Student: Which surface of the target does this nanobody cover?

Tutor: The target is an anti-sigma factor antagonist from Amycolatopsis, possibly just one domain of it. The nanobody covers a helical stretch bearing arginines and leucines, along with the neighboring loops. All structures and outcomes here are computed, and none is measured.

Student: Here are the sequences, each numbered sequentially rather than by an antibody scheme.

Target: MIEGPPARVNFALELTSTGAATVLKAIGEIDASVSGELRDRLAAAIEAGAPVLADLSEVTFCDSTGLTALIHAHRAAVAAGTRFVLVTKQRAVLRPISLLGLAEILEIHPDVEAARTALG

Starting binder: QVQLQESGGGLVQAGGSLRLSCTTSGLTSSIKEVSWFRQAPGEEREFVGAILPALDSTDYADSVKGRFTISRDNAKNTFYLQMNSLKTEDTAVYYCAADTGLDYTGPDEAEYWGQGTQVTVSS

The two are predicted to dock like this:
Amino acid sequence: MIEGPPARVNFALELTSTGAATVLKAIGEIDASVSGELRDRLAAAIEAGAPVLADLSEVTFCDSTGLTALIHAHRAAVAAGTRFVLVTKQRAVLRPISLLGLAEILEIHPDVEAARTALG
Amino acid sequence: QVQLQESGGGLVQAGGSLRLSCTTSGLTSSIKEVSWFRQAPGEEREFVGAILPALDSTDYADSVKGRFTISRDNAKNTFYLQMNSLKTEDTAVYYCAADTGLDYTGPDEAEYWGQGTQVTVSS
């Protein structure tokens, strides 16, 4: 498949396997219209049992429904014994995580290489 | 309760540098964000930059990127705004602000504010 622009205005979601982990990359804006898809895709990746990396490095907006999807993924990963980590430097994602006190709960790395090192 | 006090403002020539300090007191361990804003006469207050201490993450307005740097000294409960390559359009009253997350604020608002310190950049 030739890689093209996102199928939706302002949002795209790409899944790849890197052998040791499943990478789910979100691009654009996360709101109520897409947060259910994000939650379901993360849940499916977690059920598969390999570590899951949510690459949010190109996410430019994340509302409360997006944060809820990430919290649900974290809880599912804990229940399944699966590692779940986030990748982002975007303030649009980091600020709400910090203000809501989730920085101590969610494992966040600045880039994919840092996340891979942490996953071992 | 969090209290904030700015210092370090003054008169500086264009191209020069200045470091502002924001000393925090009170429930400082509850601070989730420290940010800097500025306001020139007759204009609305504008965001300059912020630090998220728990994540060691900084962000800046486009107009100051590459020239301004936020840092902190935990031992002194102080955050700094290092301003380099100053321009006359940087002239403003500078405010530091803090958020604890108790009252969720928008990205251009804050729970606690300092009194402000004047920075004047002459040509």

What does the binder mutation pair L52T/T105I do? Leu52 in CDR2 rests against the target's Leu94, Arg95 and Ser98, while Thr105 in CDR3 hydrogen-bonds to Arg95 through both backbone and side chain.

Tutor: Predicted binding is greatly reduced, and the variant has no reliable placement. Losing either leucine's nonpolar bulk or threonine's hydroxyl could be responsible.

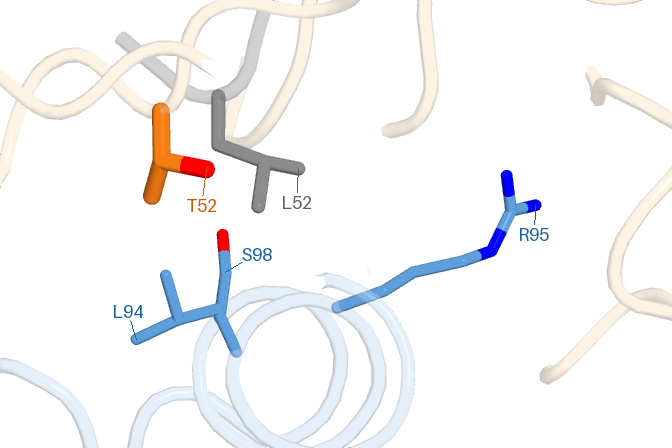
L52T beside the target's Leu94, Arg95 and Ser98, with the old side chain gray, the new one orange and target residues blue. Here and below, any dashes link polar atoms that lie close in one sampled model; a bond that most other predictions lack is treated as absent in the text.

Student: And L55I? Leu55 in CDR2 touches the target's Leu94 and Ala103.

Tutor: It is predicted to be very harmful, leaving the binding geometry uncertain. Isoleucine is just as hydrophobic but branches closer to the backbone, so shape probably matters here.

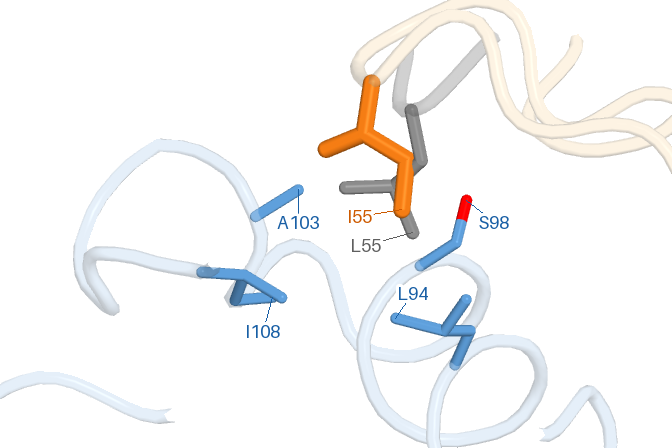
L55I with the target's Leu94, Ser98, Ala103 and Ile108.

Student: What about D59K/P107V? Asp59 in CDR2 lies against the target's Arg91, and Pro107 in CDR3 grazes Arg91 and Arg95.

Tutor: The variant ranks far lower, with no dependable pose. Lysine may repel the arginines, or the loop may miss proline's rigidity; the pair cannot separate these explanations.

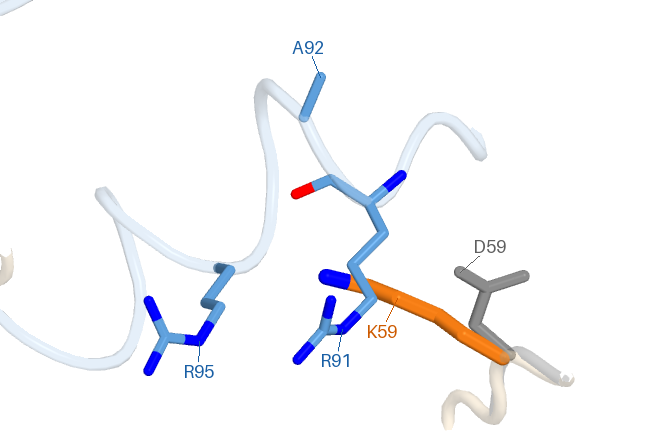
D59K superimposed on the earlier design's pose, with the target's Arg91, Ala92 and Arg95.

Student: How does E33W/P107Q fare? Glu33 in CDR1 forms salt bridges with the target's Arg91 and Arg95, which Pro107 only brushes.

Tutor: The modelled interaction gets much weaker, and the docking is uncertain. Tryptophan cannot make those salt bridges, a plausible cost, though replacing the proline may contribute.

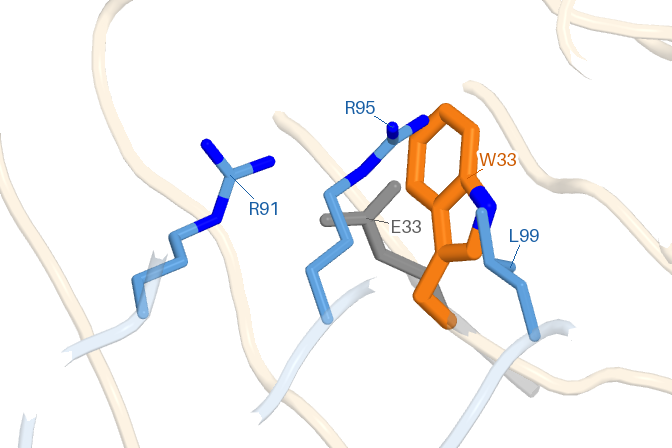
E33W superimposed on the earlier design's pose, with the target's Arg91, Arg95 and Leu99.

Student: And L55N/D59E? Leu55 meets the target's Leu94 and Ala103, and Asp59 meets its Arg91.

Tutor: This variant is predicted to bind far worse, with no trustworthy pose. I suspect polar asparagine against a nonpolar patch, but the longer acid could also interfere.

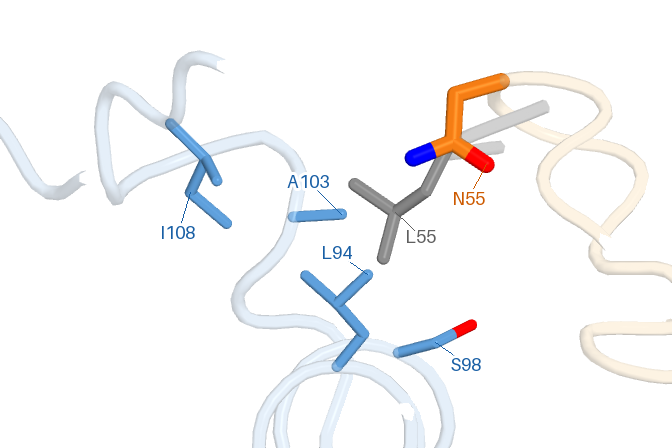
L55N superimposed on the earlier design's pose, with the target's Leu94, Ser98, Ala103 and Ile108.

Student: What happens with L102R/Y104W in CDR3? Leu102 has no consistent target contact, and Tyr104 leans on the target's Leu99.

Tutor: Predicted binding is improved, and this variant becomes the incumbent, the design we build on and compare against. Trp104 lies against the target's Pro96, while Arg102 makes no lasting contact. The broader ring may suit that nonpolar surface, but neither mutation is tested alone.

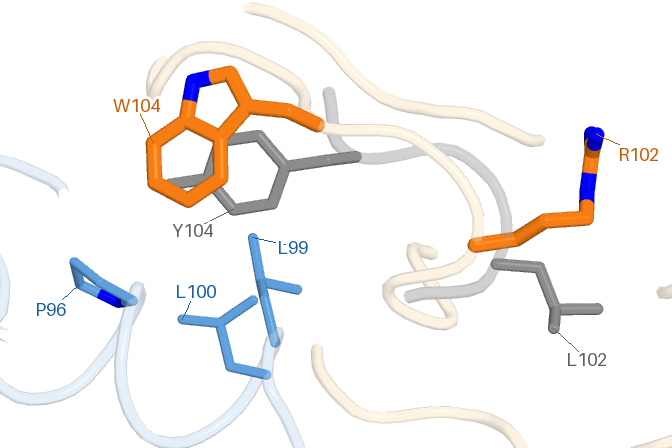
Y104W and L102R with the target's Pro96, Leu99 and Leu100.

Student: What about L55F, replacing the leucine that touches the target's Leu94 and Ala103?

Tutor: The modelled interaction gets stronger, so Phe55 is carried forward. It keeps both contacts and adds the target's Ile97, Ser98 and Ile108. A large, flat ring seems to cover this mostly hydrophobic patch more fully than leucine does.

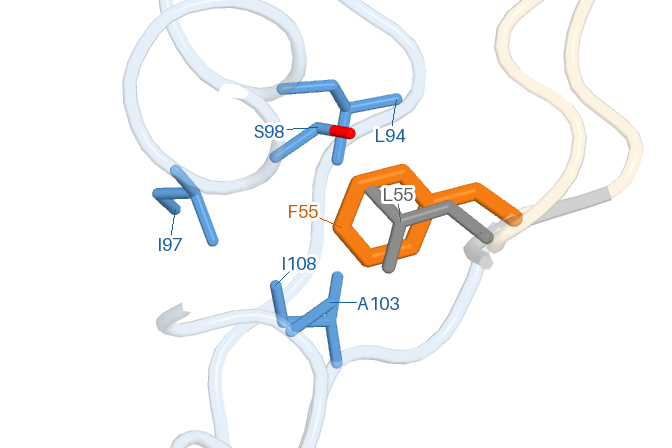
L55F with the target's Leu94, Ile97, Ser98, Ala103 and Ile108.

Student: And A50E/G106E? Ala50 in CDR2 touches the target's Arg91, and the backbone of Gly106 in CDR3 hydrogen-bonds to Arg95.

Tutor: It ranks far below the incumbent. Glu50 gains a salt bridge to Arg91, but Glu106 makes no stable contact. The binder also loses framework Phe47's contact with Arg91, plus Asp99's salt bridge and Thr105's backbone bond to Arg95. Either mutation might crowd the arginines, so adding opposite charge is no guarantee.

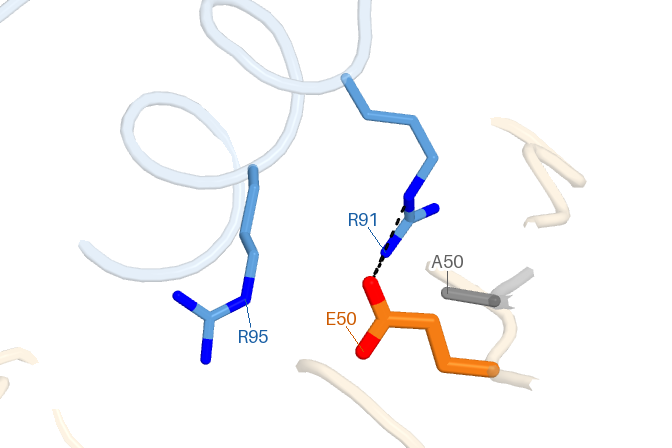
A50E with the target's Arg91 and Arg95.

Student: What does D59Q do, given that Asp59 sits against the target's Arg91?

Tutor: Predicted binding is essentially unchanged, and Asp59 stays. Glutamine keeps the contact and hydrogen-bonds to Arg91's backbone. A negative charge appears dispensable here.

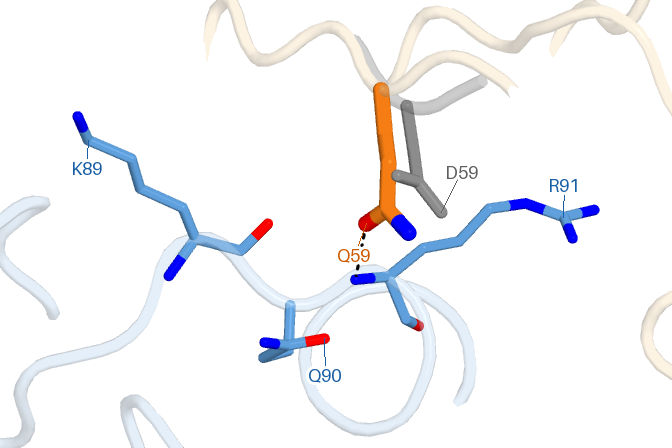
D59Q with the target's Lys89, Gln90 and Arg91.

Student: And P107W? In the incumbent, Pro107's backbone hydrogen-bonds to the target's Arg91.

Tutor: That mutation is predicted to be very harmful. Tryptophan only skims the target's Arg95 and Pro96, the bond to Arg91 disappears, and Thr105 loses both bonds to Arg95. Proline probably holds CDR3 in shape, which would also fit the earlier paired variants that replace it.

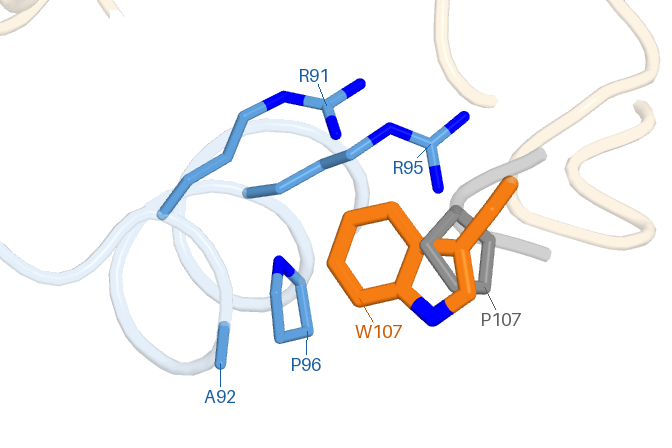
P107W with the target's Arg91, Ala92, Arg95 and Pro96.

Student: How about E33Q, at the glutamate that bridges the target's Arg91 and Arg95?

Tutor: The variant is predicted to bind much worse and has no reliable pose. Glutamine is nearly the same size but neutral, which suggests that the charge itself matters.

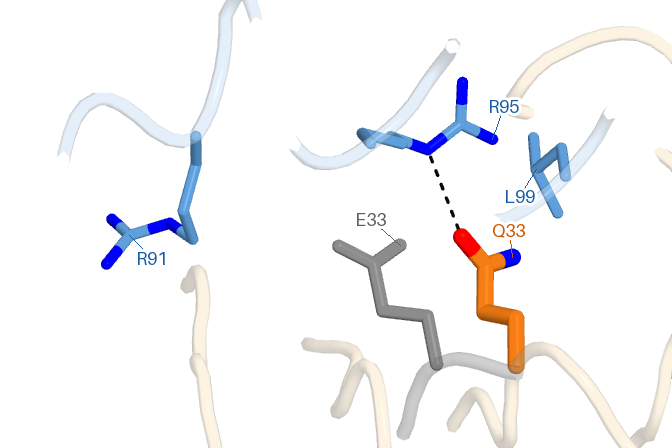
E33Q with the target's Arg91, Arg95 and Leu99.

Student: What about L52F? Leu52 currently contacts the target's Leu94 and Arg95.

Tutor: It is predicted to be helpful and joins the incumbent. Phe52 keeps both contacts and reaches Arg91, plausibly because a ring lies well along arginine side chains. Elsewhere, the binder's Asp59 gains contact with Gln90 and a bond to Arg91's backbone, and Trp104 reaches the target's Leu99. The binder's Lys32 and Phe55 lose a hydrogen bond and a contact with Ser98, respectively, and Ala50 leaves Arg91, so the benefit may reflect a wider adjustment.

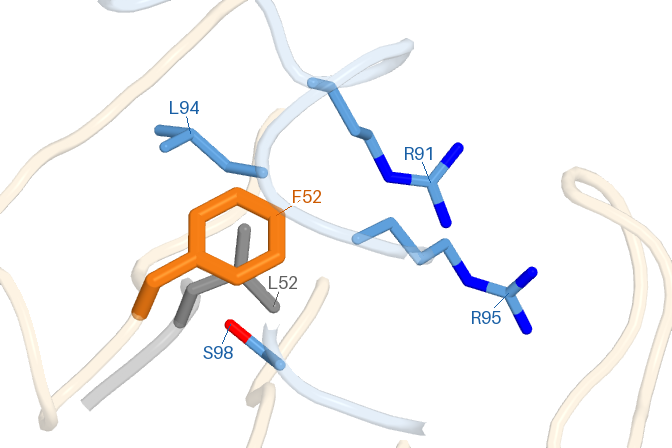
L52F with the target's Arg91, Leu94, Arg95 and Ser98.

Student: And D99N/E109Y in CDR3? The binder's Asp99 forms a salt bridge with the target's Arg95, which Glu109 scarcely contacts.

Tutor: Predicted binding is reduced. Asn99 touches the target's Leu99 instead, and although Tyr109's backbone bonds to Arg95, Thr105 loses both its bonds there. Removing acids near this arginine is a likely cause, but the mutations cannot be judged separately.

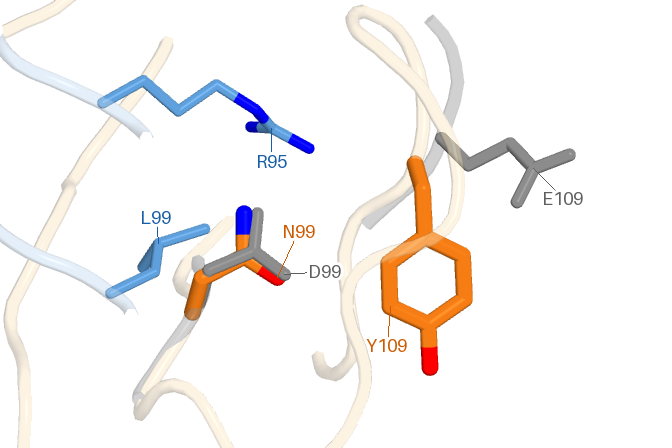
D99N and E109Y with the target's Arg95 and Leu99.

Student: What does S57R do? Ser57 in CDR2 lightly brushes the target's Lys89 and Leu94.

Tutor: The modelled interaction gets much weaker. Yet Arg57 touches the target's Leu94 and Pro110 and bonds to Ile108's backbone, while the binder's Lys32 and Phe55 regain their links to Ser98. The contacts don't explain the drop.

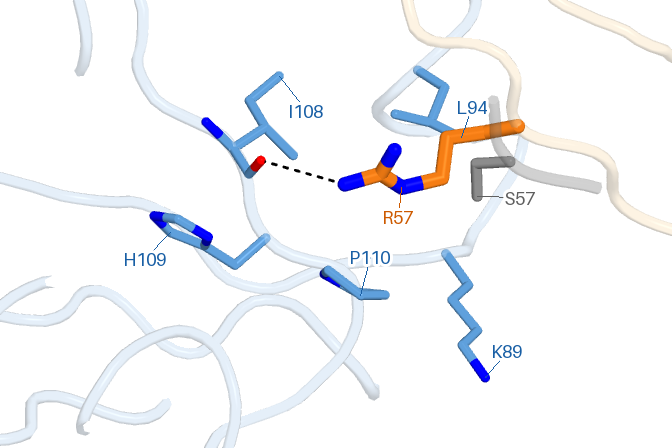
S57R with the target's Lys89, Leu94, Ile108, His109 and Pro110.

Student: And D59W? Asp59 now touches the target's Gln90 and Arg91 and bonds to the latter's backbone.

Tutor: It is predicted to be harmless but no better, so the incumbent stands. Tryptophan spreads across Lys89, Gln90 and Arg91 without that hydrogen bond. As with glutamine, the position seems tolerant.

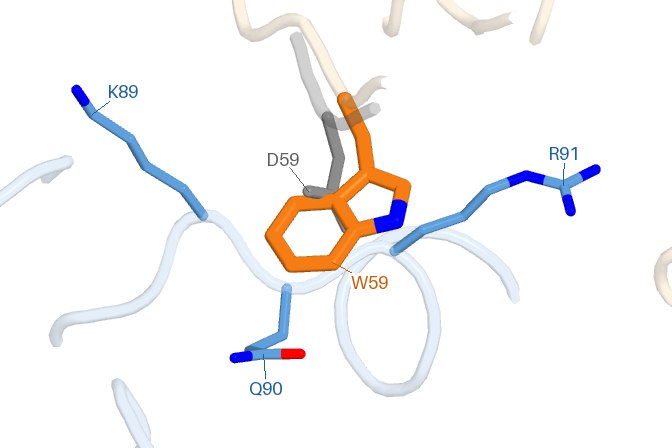
D59W with the target's Lys89, Gln90 and Arg91.

Student: What about K32R? Lys32 in CDR1 rests on the target's Ser98 and Leu99.

Tutor: It ranks about level with the incumbent, and lysine stays. Arginine keeps both contacts and bonds to the backbone of the target's Leu99, while Asp59 reaches Lys89. Either long, basic side chain apparently serves.

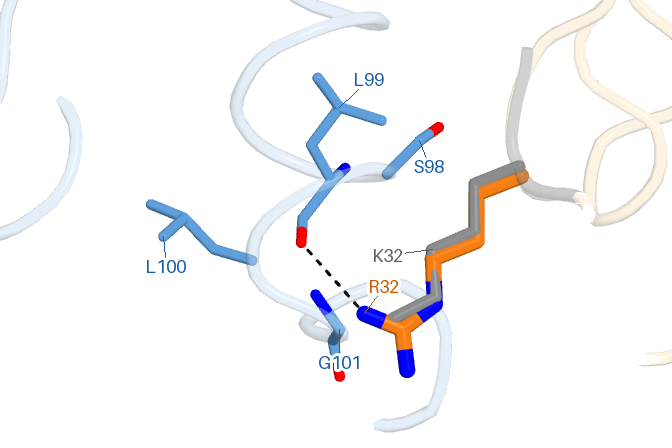
K32R with the target's Ser98, Leu99, Leu100 and Gly101.

Student: And F55M? Phe55 covers the target's Leu94, Ile97, Ala103 and Ile108.

Tutor: The variant is predicted to bind worse. Methionine trades Ile97 for Ser98 and keeps the other contacts, while the binder's Lys32 and Phe52 also engage Ser98. A flexible chain probably fills this patch less well than a rigid ring.

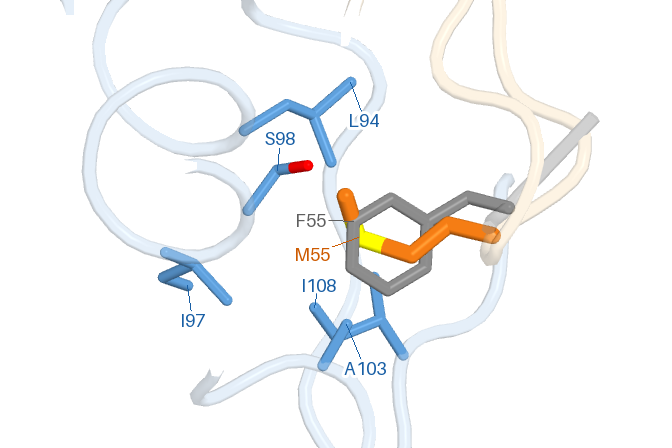
F55M with the target's Leu94, Ile97, Ser98, Ala103 and Ile108.

Student: Which design comes out best overall?

Tutor: The one carrying L52F/L55F/L102R/Y104W. It is predicted to bind far better than the starting design, and its interface is modelled with confidence.

Final binder: QVQLQESGGGLVQAGGSLRLSCTTSGLTSSIKEVSWFRQAPGEEREFVGAIFPAFDSTDYADSVKGRFTISRDNAKNTFYLQMNSLKTEDTAVYYCAADTGRDWTGPDEAEYWGQGTQVTVSS

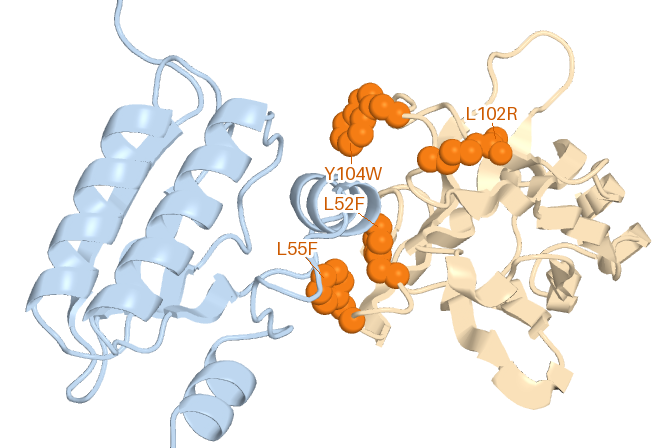
The whole final complex, with the target pale blue, the binder pale orange and side chains that differ from the start as orange spheres.

Student: So what does this target want from a binder?

Tutor: The predictions favor a precise arrangement around the target's Arg91 and Arg95. The binder's Glu33 pairs with both, Asp99 pairs with Arg95, and Thr105, Gly106 and Pro107 supply hydrogen bonds. The evidence is clearest for Glu33 and Pro107, each changed alone.

They also favor aromatic rings: Phe52 against the target's Leu94 and the arginines, and Phe55 on Leu94, Ile97, Ala103 and Ile108. Trp104 covers the target's Pro96, Leu99 and Leu100, though its predicted benefit is inseparable from Arg102. Binder position 59 accepts glutamine or tryptophan, and 32 accepts arginine, without predicted gain.

The predictions argue against neutralizing Glu33, disturbing the CDR3 turn, placing isoleucine or methionine at 55, or putting arginine at 57. Extra contacts alone do not make a design rank higher.